The target was a BPL/LPL catalytic domain-containing protein from unclassified Verrucomicrobiota, possibly a single domain of it: MFHELIVIDDPTPRPGPLNMAVDEVLLTTARAAILRFYRWNAPSVSFGYCVRFDEAREIAGNRDVVRRWTGGGIVPHGEDLTYSIMSAENF

The starting design was a 69-residue minibinder: RPYDFVLMVKPLKKVAPGRWEADDEFLFRDEDGELREIPMHVVLERDGDRWTFTLTDEDGRTQTVTWRN

Predicted complex (target, then binder):
Amino acid sequence: MFHELIVIDDPTPRPGPLNMAVDEVLLTTARAAILRFYRWNAPSVSFGYCVRFDEAREIAGNRDVVRRWTGGGIVPHGEDLTYSIMSAENF
Amino acid sequence: RPYDFVLMVKPLKKVAPGRWEADDEFLFRDEDGELREIPMHVVLERDGDRWTFTLTDEDGRTQTVTWRN
């Protein structure tokens, strides 16, 4: 489990590229694990940085598509609440 | 940049008023540098302005954080 978990609650729905940019900045600058809650301003699909865009685009249909700098596959995001937990070693 | 741990971004499903849940695999980097997937049951609860986030592993161990808006 985590030694320390800092919570950020973001109530405003935001576009996918902004949501991902915030996660990236927090991961690269944080000294502790960050738990963030956020929402999407449109139906969206995110995909891990190793996934091909054309594959993600095909699965997404008419939804917005955004690449995550993290790993993992293709994840749909609707009006549901999204959480992320991020941690980086500080060296 | 070296990273000990990276977790994927995941949706939470509202299962009742003030209660969201997910079953996810958390990614941890072990001391040998290998990524390991650890199943976690995730619960977010709201009671008024109080929020509670609970992680539960397969052995029933929990971690909880609570905050207010």

The site centred on target strands carrying the hydrophobic and aromatic residues V7, L35, F37, Y83 and I85. It also included M1 and F2 at the target's N-terminus, helical M20, D23 and L27, and the loop from R68 to G72. The binder laid its own strands over the hydrophobic surface, while its long N-terminal loop made backbone hydrogen bonds with target L81 and Y83. All structures and binding effects were evaluated computationally, not measured. Each round modified the incumbent, the best design up to that point.

## Round 1: D4K, D24F, Q63K

Binder loop residue D4 lay against target E89. In the binder's strands, D24 hydrogen-bonded to target Y83, and Q63 touched target M1 and F2 while bonding to the F2 backbone. With all three replaced, the design ranked far worse and was dropped. No reliable pose emerged. Losing the hydrogen bonds may have mattered, but no single replacement could be blamed.

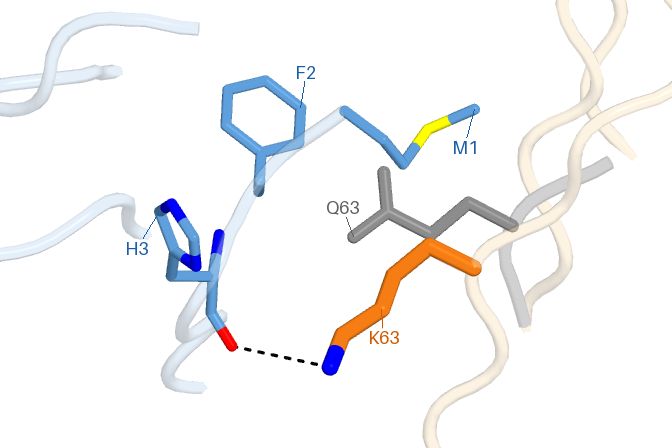
Q63K near target M1, F2 and H3, with the old side chain gray, the new one orange and target residues blue. Dashes in these pictures mark polar contacts in a single prediction; the description keeps to bonds found in a majority of the models.

## Round 2: F53M

F53, in the binder's fourth strand, sat among target L35, F37, Y83 and I85. Methionine was predicted to diminish binding sharply, and the variant could not be placed with confidence. A flexible chain probably substituted poorly for a rigid, flat ring in this aromatic and aliphatic cluster.

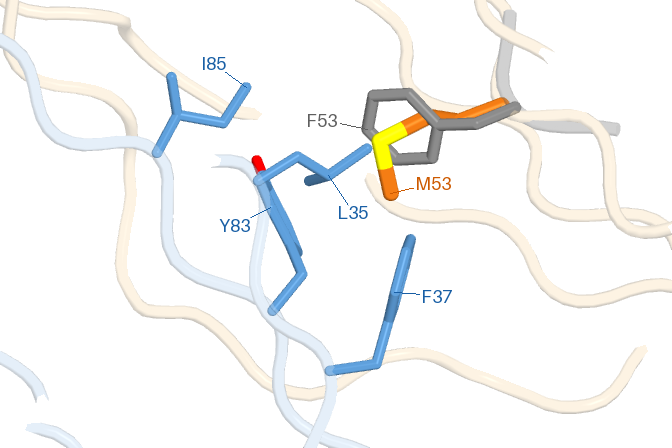
F53M laid onto the incumbent's pose, with target L35, F37, Y83 and I85.

## Round 3: R1F, L7M, F53I

In the binder loop, R1 had no stable partner and L7 grazed target T70 and I85; binder F53 occupied the hydrophobic cluster. The combination ranked worse. Binder F1 stayed free, while M7 met target D23, T70 and M86 and paired backbones with I85. Binder I53 kept target L35 and F37 but lost Y83 and I85, which may have outweighed the gains in the loop.

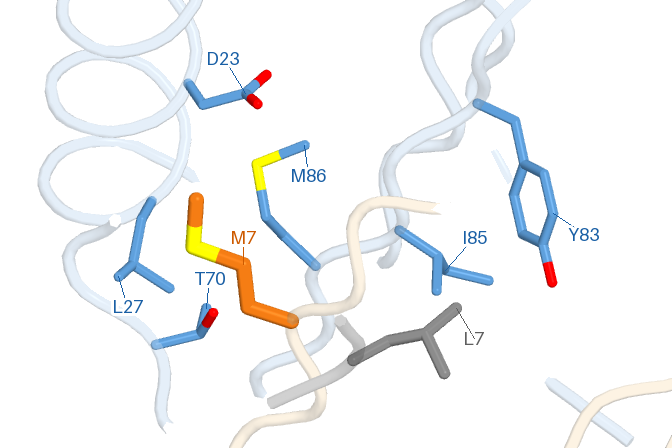
L7M with target D23, L27, T70, I85 and M86.

## Round 4: D4T, M8P, V9L

These replacements all fell in the binder loop, where D4 touched target E89, M8 had no lasting contact, and V9 rested on target M20 and R68. The ranking hardly moved, so the incumbent stayed. Binder T4 and L9 only skimmed the target, P8 found no partner, and K10 lost its packing and backbone bond with target Y83. The contacts did not explain why those losses were tolerated.

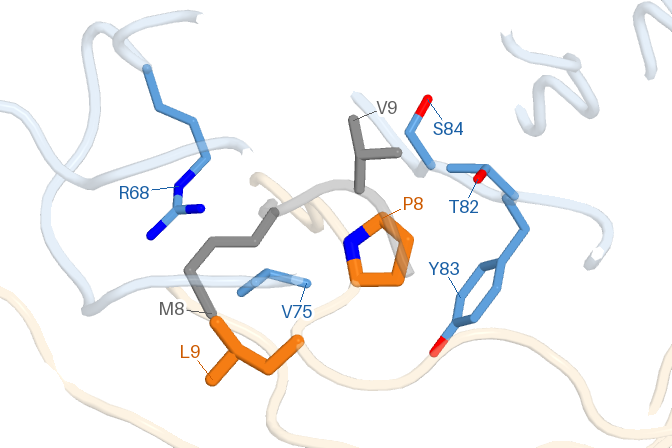
V9L and M8P near target R68, V75 and Y83, with the old binder laid onto the new pose.

## Round 5: Q63I

From the binder's fifth strand, Q63 contacted target M1 and F2 and hydrogen-bonded to the F2 backbone. The modelled interface deteriorated with isoleucine, which made no persistent target contact. A hydrocarbon side chain cannot bond to a peptide backbone, so the glutamine amide probably helped hold the target's N-terminus.

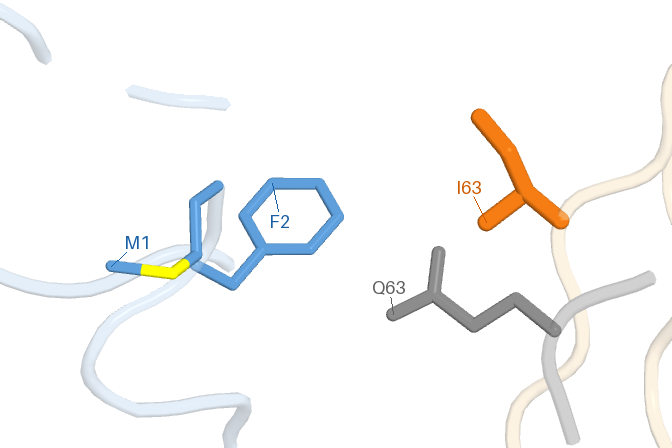
Q63I beside target M1 and F2.

## Round 6: L7A

Binder loop residue L7 made only glancing contact with target T70 and I85. Shortening it left predicted binding about the same, and the replacement was not kept. Alanine settled against target T70, suggesting that leucine's extra bulk had contributed little.

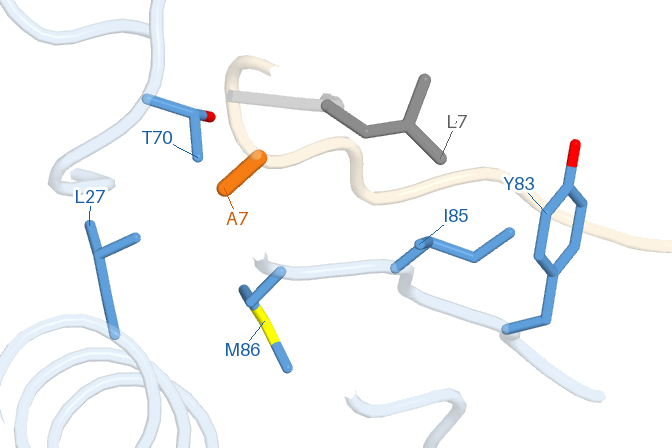
L7A with target L27, T70, I85 and M86.

## Round 7: R1K

R1, at the binder's tip, had no regular partner on the target. The lysine variant ranked level with the incumbent. K1 merely brushed target F91, and exchanging positive side chains at a loose terminus probably mattered little.

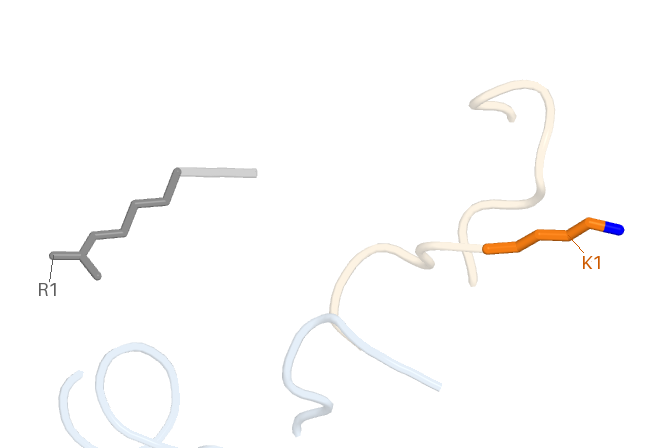
R1K with the old binder laid onto the new pose and no target residue near enough to draw.

## Round 8: D4T

Binder D4, which lay against target E89, was now replaced alone. The modelled interface neither improved nor deteriorated appreciably. T4 hydrogen-bonded to the backbone of target N90, while binder F5 lost target I85 and binder V9 lost target M20. The gain and losses may have cancelled.

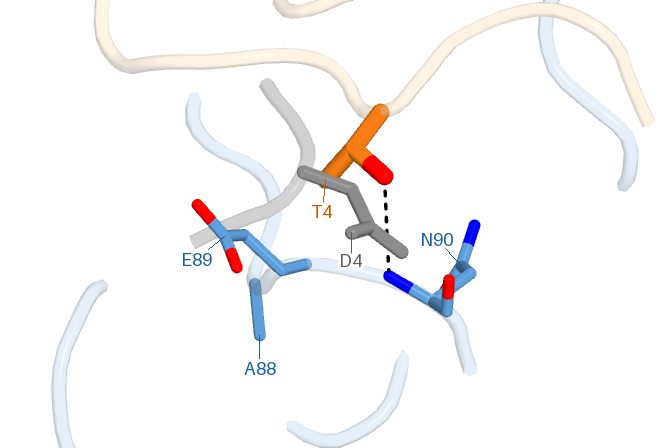
D4T beside target A88, E89 and N90.

## Round 9: Y3L

Binder loop residue Y3 leaned on target L27 and A88. Leucine ranked about the same. It retained only the A88 contact, so neither the aromatic ring nor its reach to target L27 appeared essential.

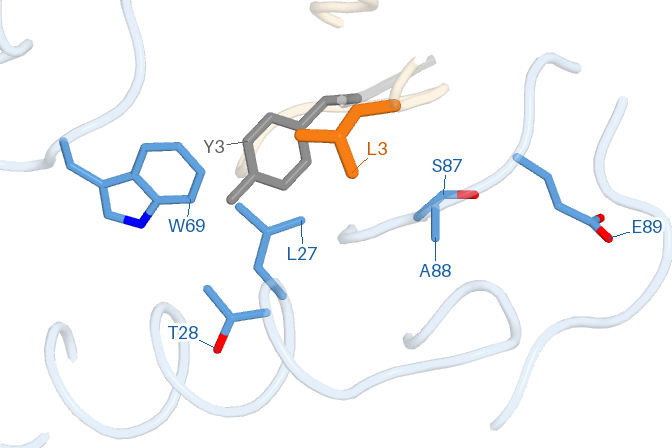
Y3L among target L27, T28, W69 and A88.

## Round 10: D24R, F53Y, N69K

Binder D24 and the C-terminal N69 hydrogen-bonded to target Y83 and D9, respectively, while binder F53 filled the hydrophobic cluster. This set was predicted to diminish binding greatly and gave no trustworthy pose. Burying a tyrosine hydroxyl or reversing the charge beside target Y83 could have been costly, but the effects were not separated.

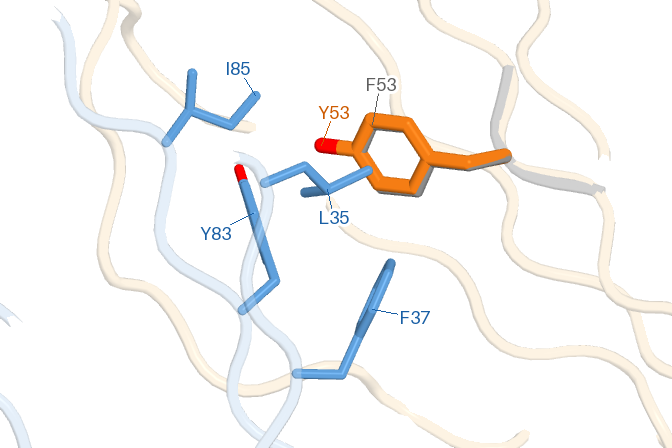
F53Y laid onto the incumbent's pose, with target L35, F37, Y83 and I85.

## Round 11: P2Y

Near the start of the binder loop, P2 just reached target A88. Predicted binding was essentially unchanged by tyrosine. The new ring found no stable contact, consistent with a position outside the main interface.

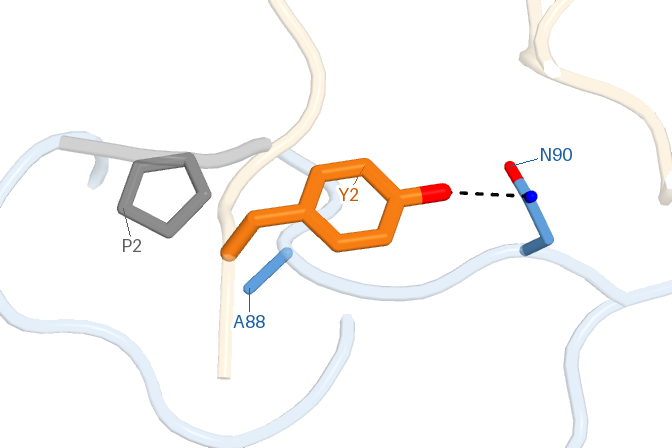
P2Y near target A88 and N90, with the old binder laid onto the new pose.

## Round 12: F5S, L12T, D57G

In the binder loop, F5 touched target F2, I85 and S87, and L12 nestled against target F37, L81 and Y83, pairing backbones with L81. Binder D57, in the fourth strand, met target M1. The variant ranked worse.

Binder S5 touched target L27 instead, and G57 scarcely reached target M1. Binder T12 kept the backbone pairing and target Y83 and added a hydrogen bond to the L81 backbone, but stopped packing against F37 and L81. Reduced hydrophobic coverage was a plausible cause, though it could not be assigned to one replacement.

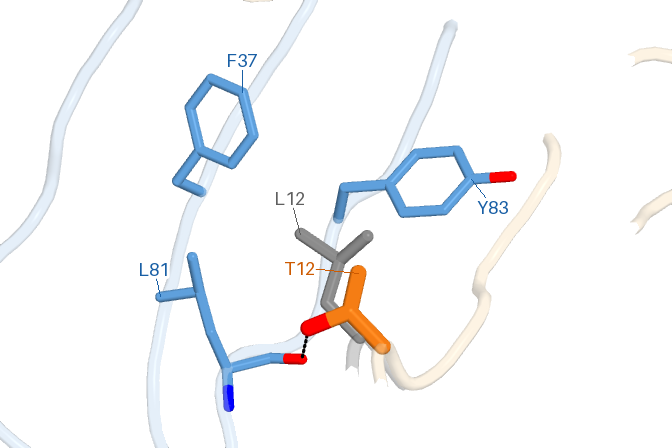
L12T with target F37, L81 and Y83.

## Round 13: R61W

R61, in the binder's fifth strand, lightly touched target M1. With tryptophan, the modelled interface deteriorated. W61 did pack against M1, but binder Y3, V9 and F26 lost contact with target L27, M20 and F2, respectively. Accommodating the large ring may have shifted the binder at the expense of packing elsewhere.

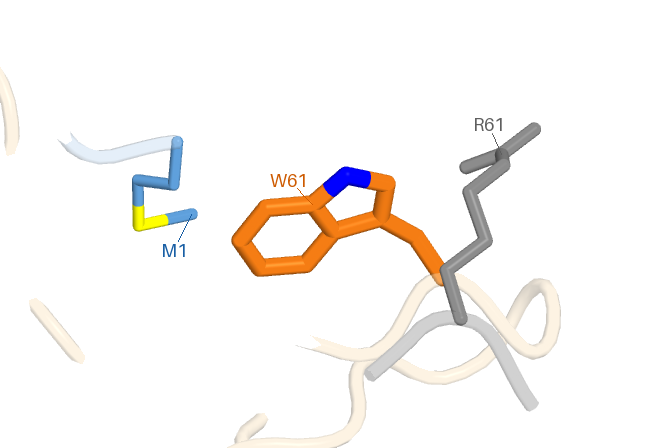
R61W beside target M1.

## Round 14: V9F, F28Y, F53A

Binder V9 rested on target M20 and R68, second-strand F28 grazed target F2, and F53 sat in the hydrophobic cluster. Together, the replacements were predicted to diminish binding, leaving the starting design as incumbent. Binder F9 added target D23, Y28 had no stable partner, and A53 retained only target F37. Emptying the cluster was a likely cost, in keeping with round 2, although it was not isolated here.

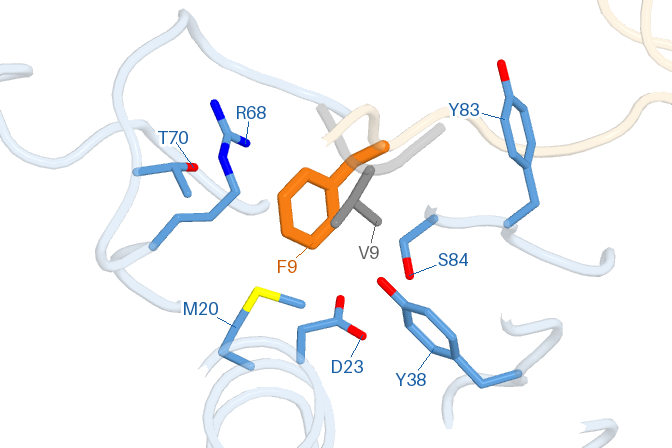
V9F with target M20, D23, Y38 and R68.

## Round 15: L7A, V9P, K10Y

Along the binder loop, L7 skimmed target T70 and I85, V9 touched target M20 and R68, and K10 packed and paired backbones with target Y83. This variant ranked better and became the incumbent, carrying all three replacements forward.

Binder A7 packed against target I85 and formed a backbone hydrogen bond with it. P9 kept target M20 and R68 and added S84, while Y10 preserved the interactions with target Y83. Binder F5 and P11 gave up some packing. Proline may have stiffened the loop in a shape suited to the target strand. L7A alone had been neutral, so the gain presumably needed at least one of the other replacements.

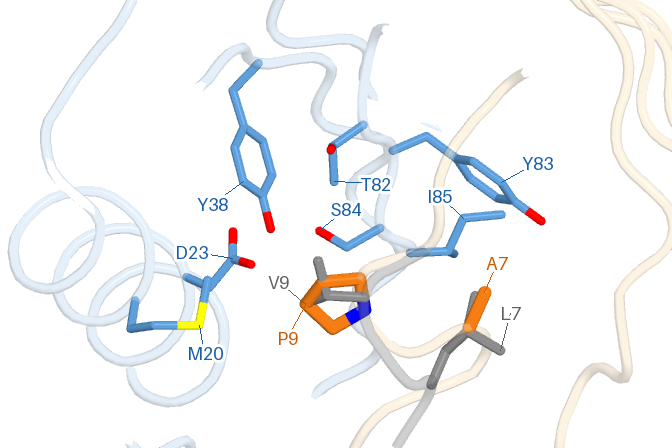
V9P and L7A with target M20, Y38, Y83, S84 and I85.

## Round 16: D4L, F28Y, W67F

In the new incumbent, binder D4 brushed target L27, M86 and S87, F28 lay on target F2, and fifth-strand W67 covered target V7 and F37. The ranking held steady, and the set was not adopted. Binder L4 paired backbones with target S87, Y28 moved to target N90 and F91, and F67 kept tryptophan's partners. Gains at the target's C-terminus may have offset losses around its M1 and F2.

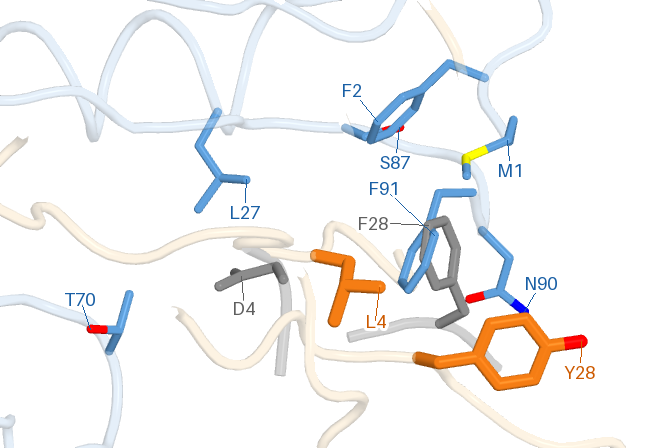
D4L and F28Y with target F2, L27, S87, N90 and F91.

## Round 17: Y3P

Binder loop residue Y3 had no persistent contact in this incumbent. Proline made little difference to predicted binding and was not retained. It reached target L27, but as in round 9, that contact seemed to carry little weight.

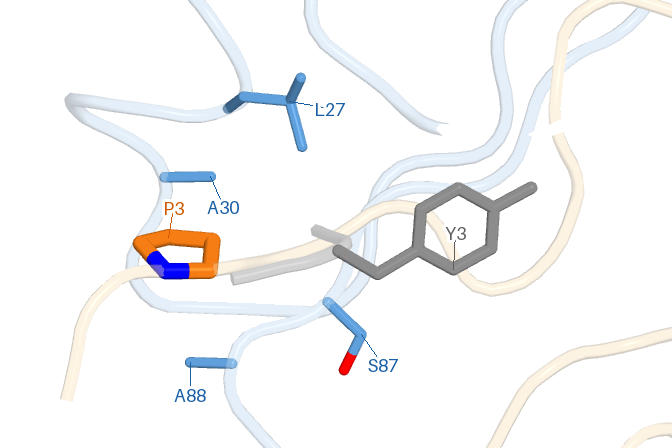
Y3P near target L27, A30, S87 and A88, with the old binder laid onto the new pose.

## Round 18: M8R

Binder loop residue M8 lay against target G72. Arginine was predicted to boost binding, and this variant became the incumbent. R8 kept the packing and added a hydrogen bond to the G72 backbone, although binder F26 lost target F2. Glycine leaves its backbone accessible to a long hydrogen-bond donor, and that bond probably outweighed any repulsion from the nearby, similarly charged target R68.

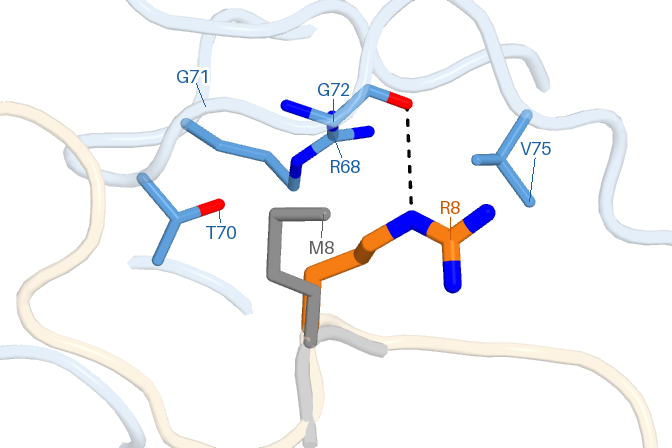
M8R with target R68, T70, G71, G72 and V75.

## Round 19: V65I

V65, in the binder's fifth strand, touched target V7. Isoleucine ranked on a par with the incumbent and was not kept. It contacted target L5 instead, apparently trading one hydrophobic partner for a comparable one.

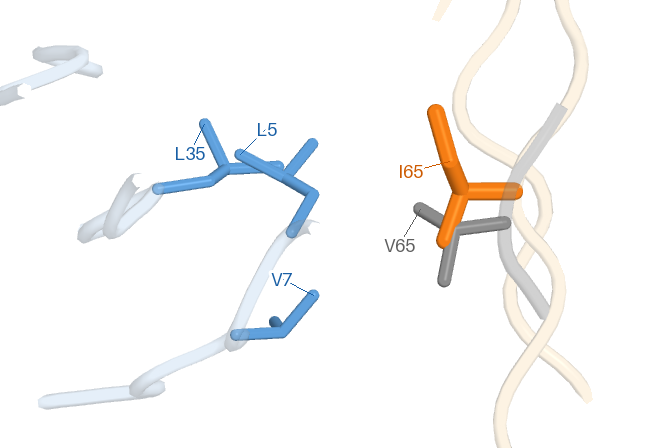
V65I with target L5, V7 and L35.

## The final design

The best design was the round 18 incumbent, carrying L7A, M8R, V9P and K10Y: RPYDFVARPYPLKKVAPGRWEADDEFLFRDEDGELREIPMHVVLERDGDRWTFTLTDEDGRTQTVTWRN

It ranked far better than the starting design, and its interface was predicted with confidence. Every retained replacement lay in the binder's N-terminal loop. There, V6 and A7 made backbone hydrogen bonds with target I85, Y10 with target Y83, and L12 with target L81. Binder F5 now lay against target D23, L27, T70, S84 and M86.

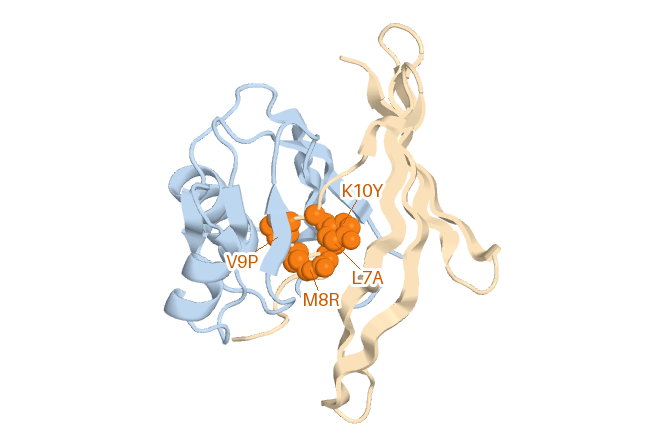
The final complex, with the target pale blue, the binder pale orange and side chains that differ from the start as orange spheres.

## What this target wants

The predictions favored a binder loop that followed the target strand from L81 to I85. The preferred stretch combined a small A7, a rigid P9 against target M20, Y38, R68 and S84, and an aromatic Y10 against target V75 and Y83, although these were supported only as a group. Arginine at binder position 8, able to hydrogen-bond to the target G72 backbone, helped as a single replacement on that background.

In the binder's strands, the predictions favored phenylalanine at position 53, facing target L35, F37 and I85, and glutamine at 63 for the target F2 backbone. Less direct evidence, from combined replacements, supported hydrophobic residues at binder positions 5 and 12 and aspartate at 24 beside target Y83. Either tryptophan or phenylalanine at binder position 67 covered target V7 and F37, and position 65 accepted valine or isoleucine.

The predictions argued against replacing binder F53, removing the amide at 63, or placing a bulky tryptophan at 61. Binder positions 1 to 4 tolerated several side chains without predicted benefit, even when a new contact appeared.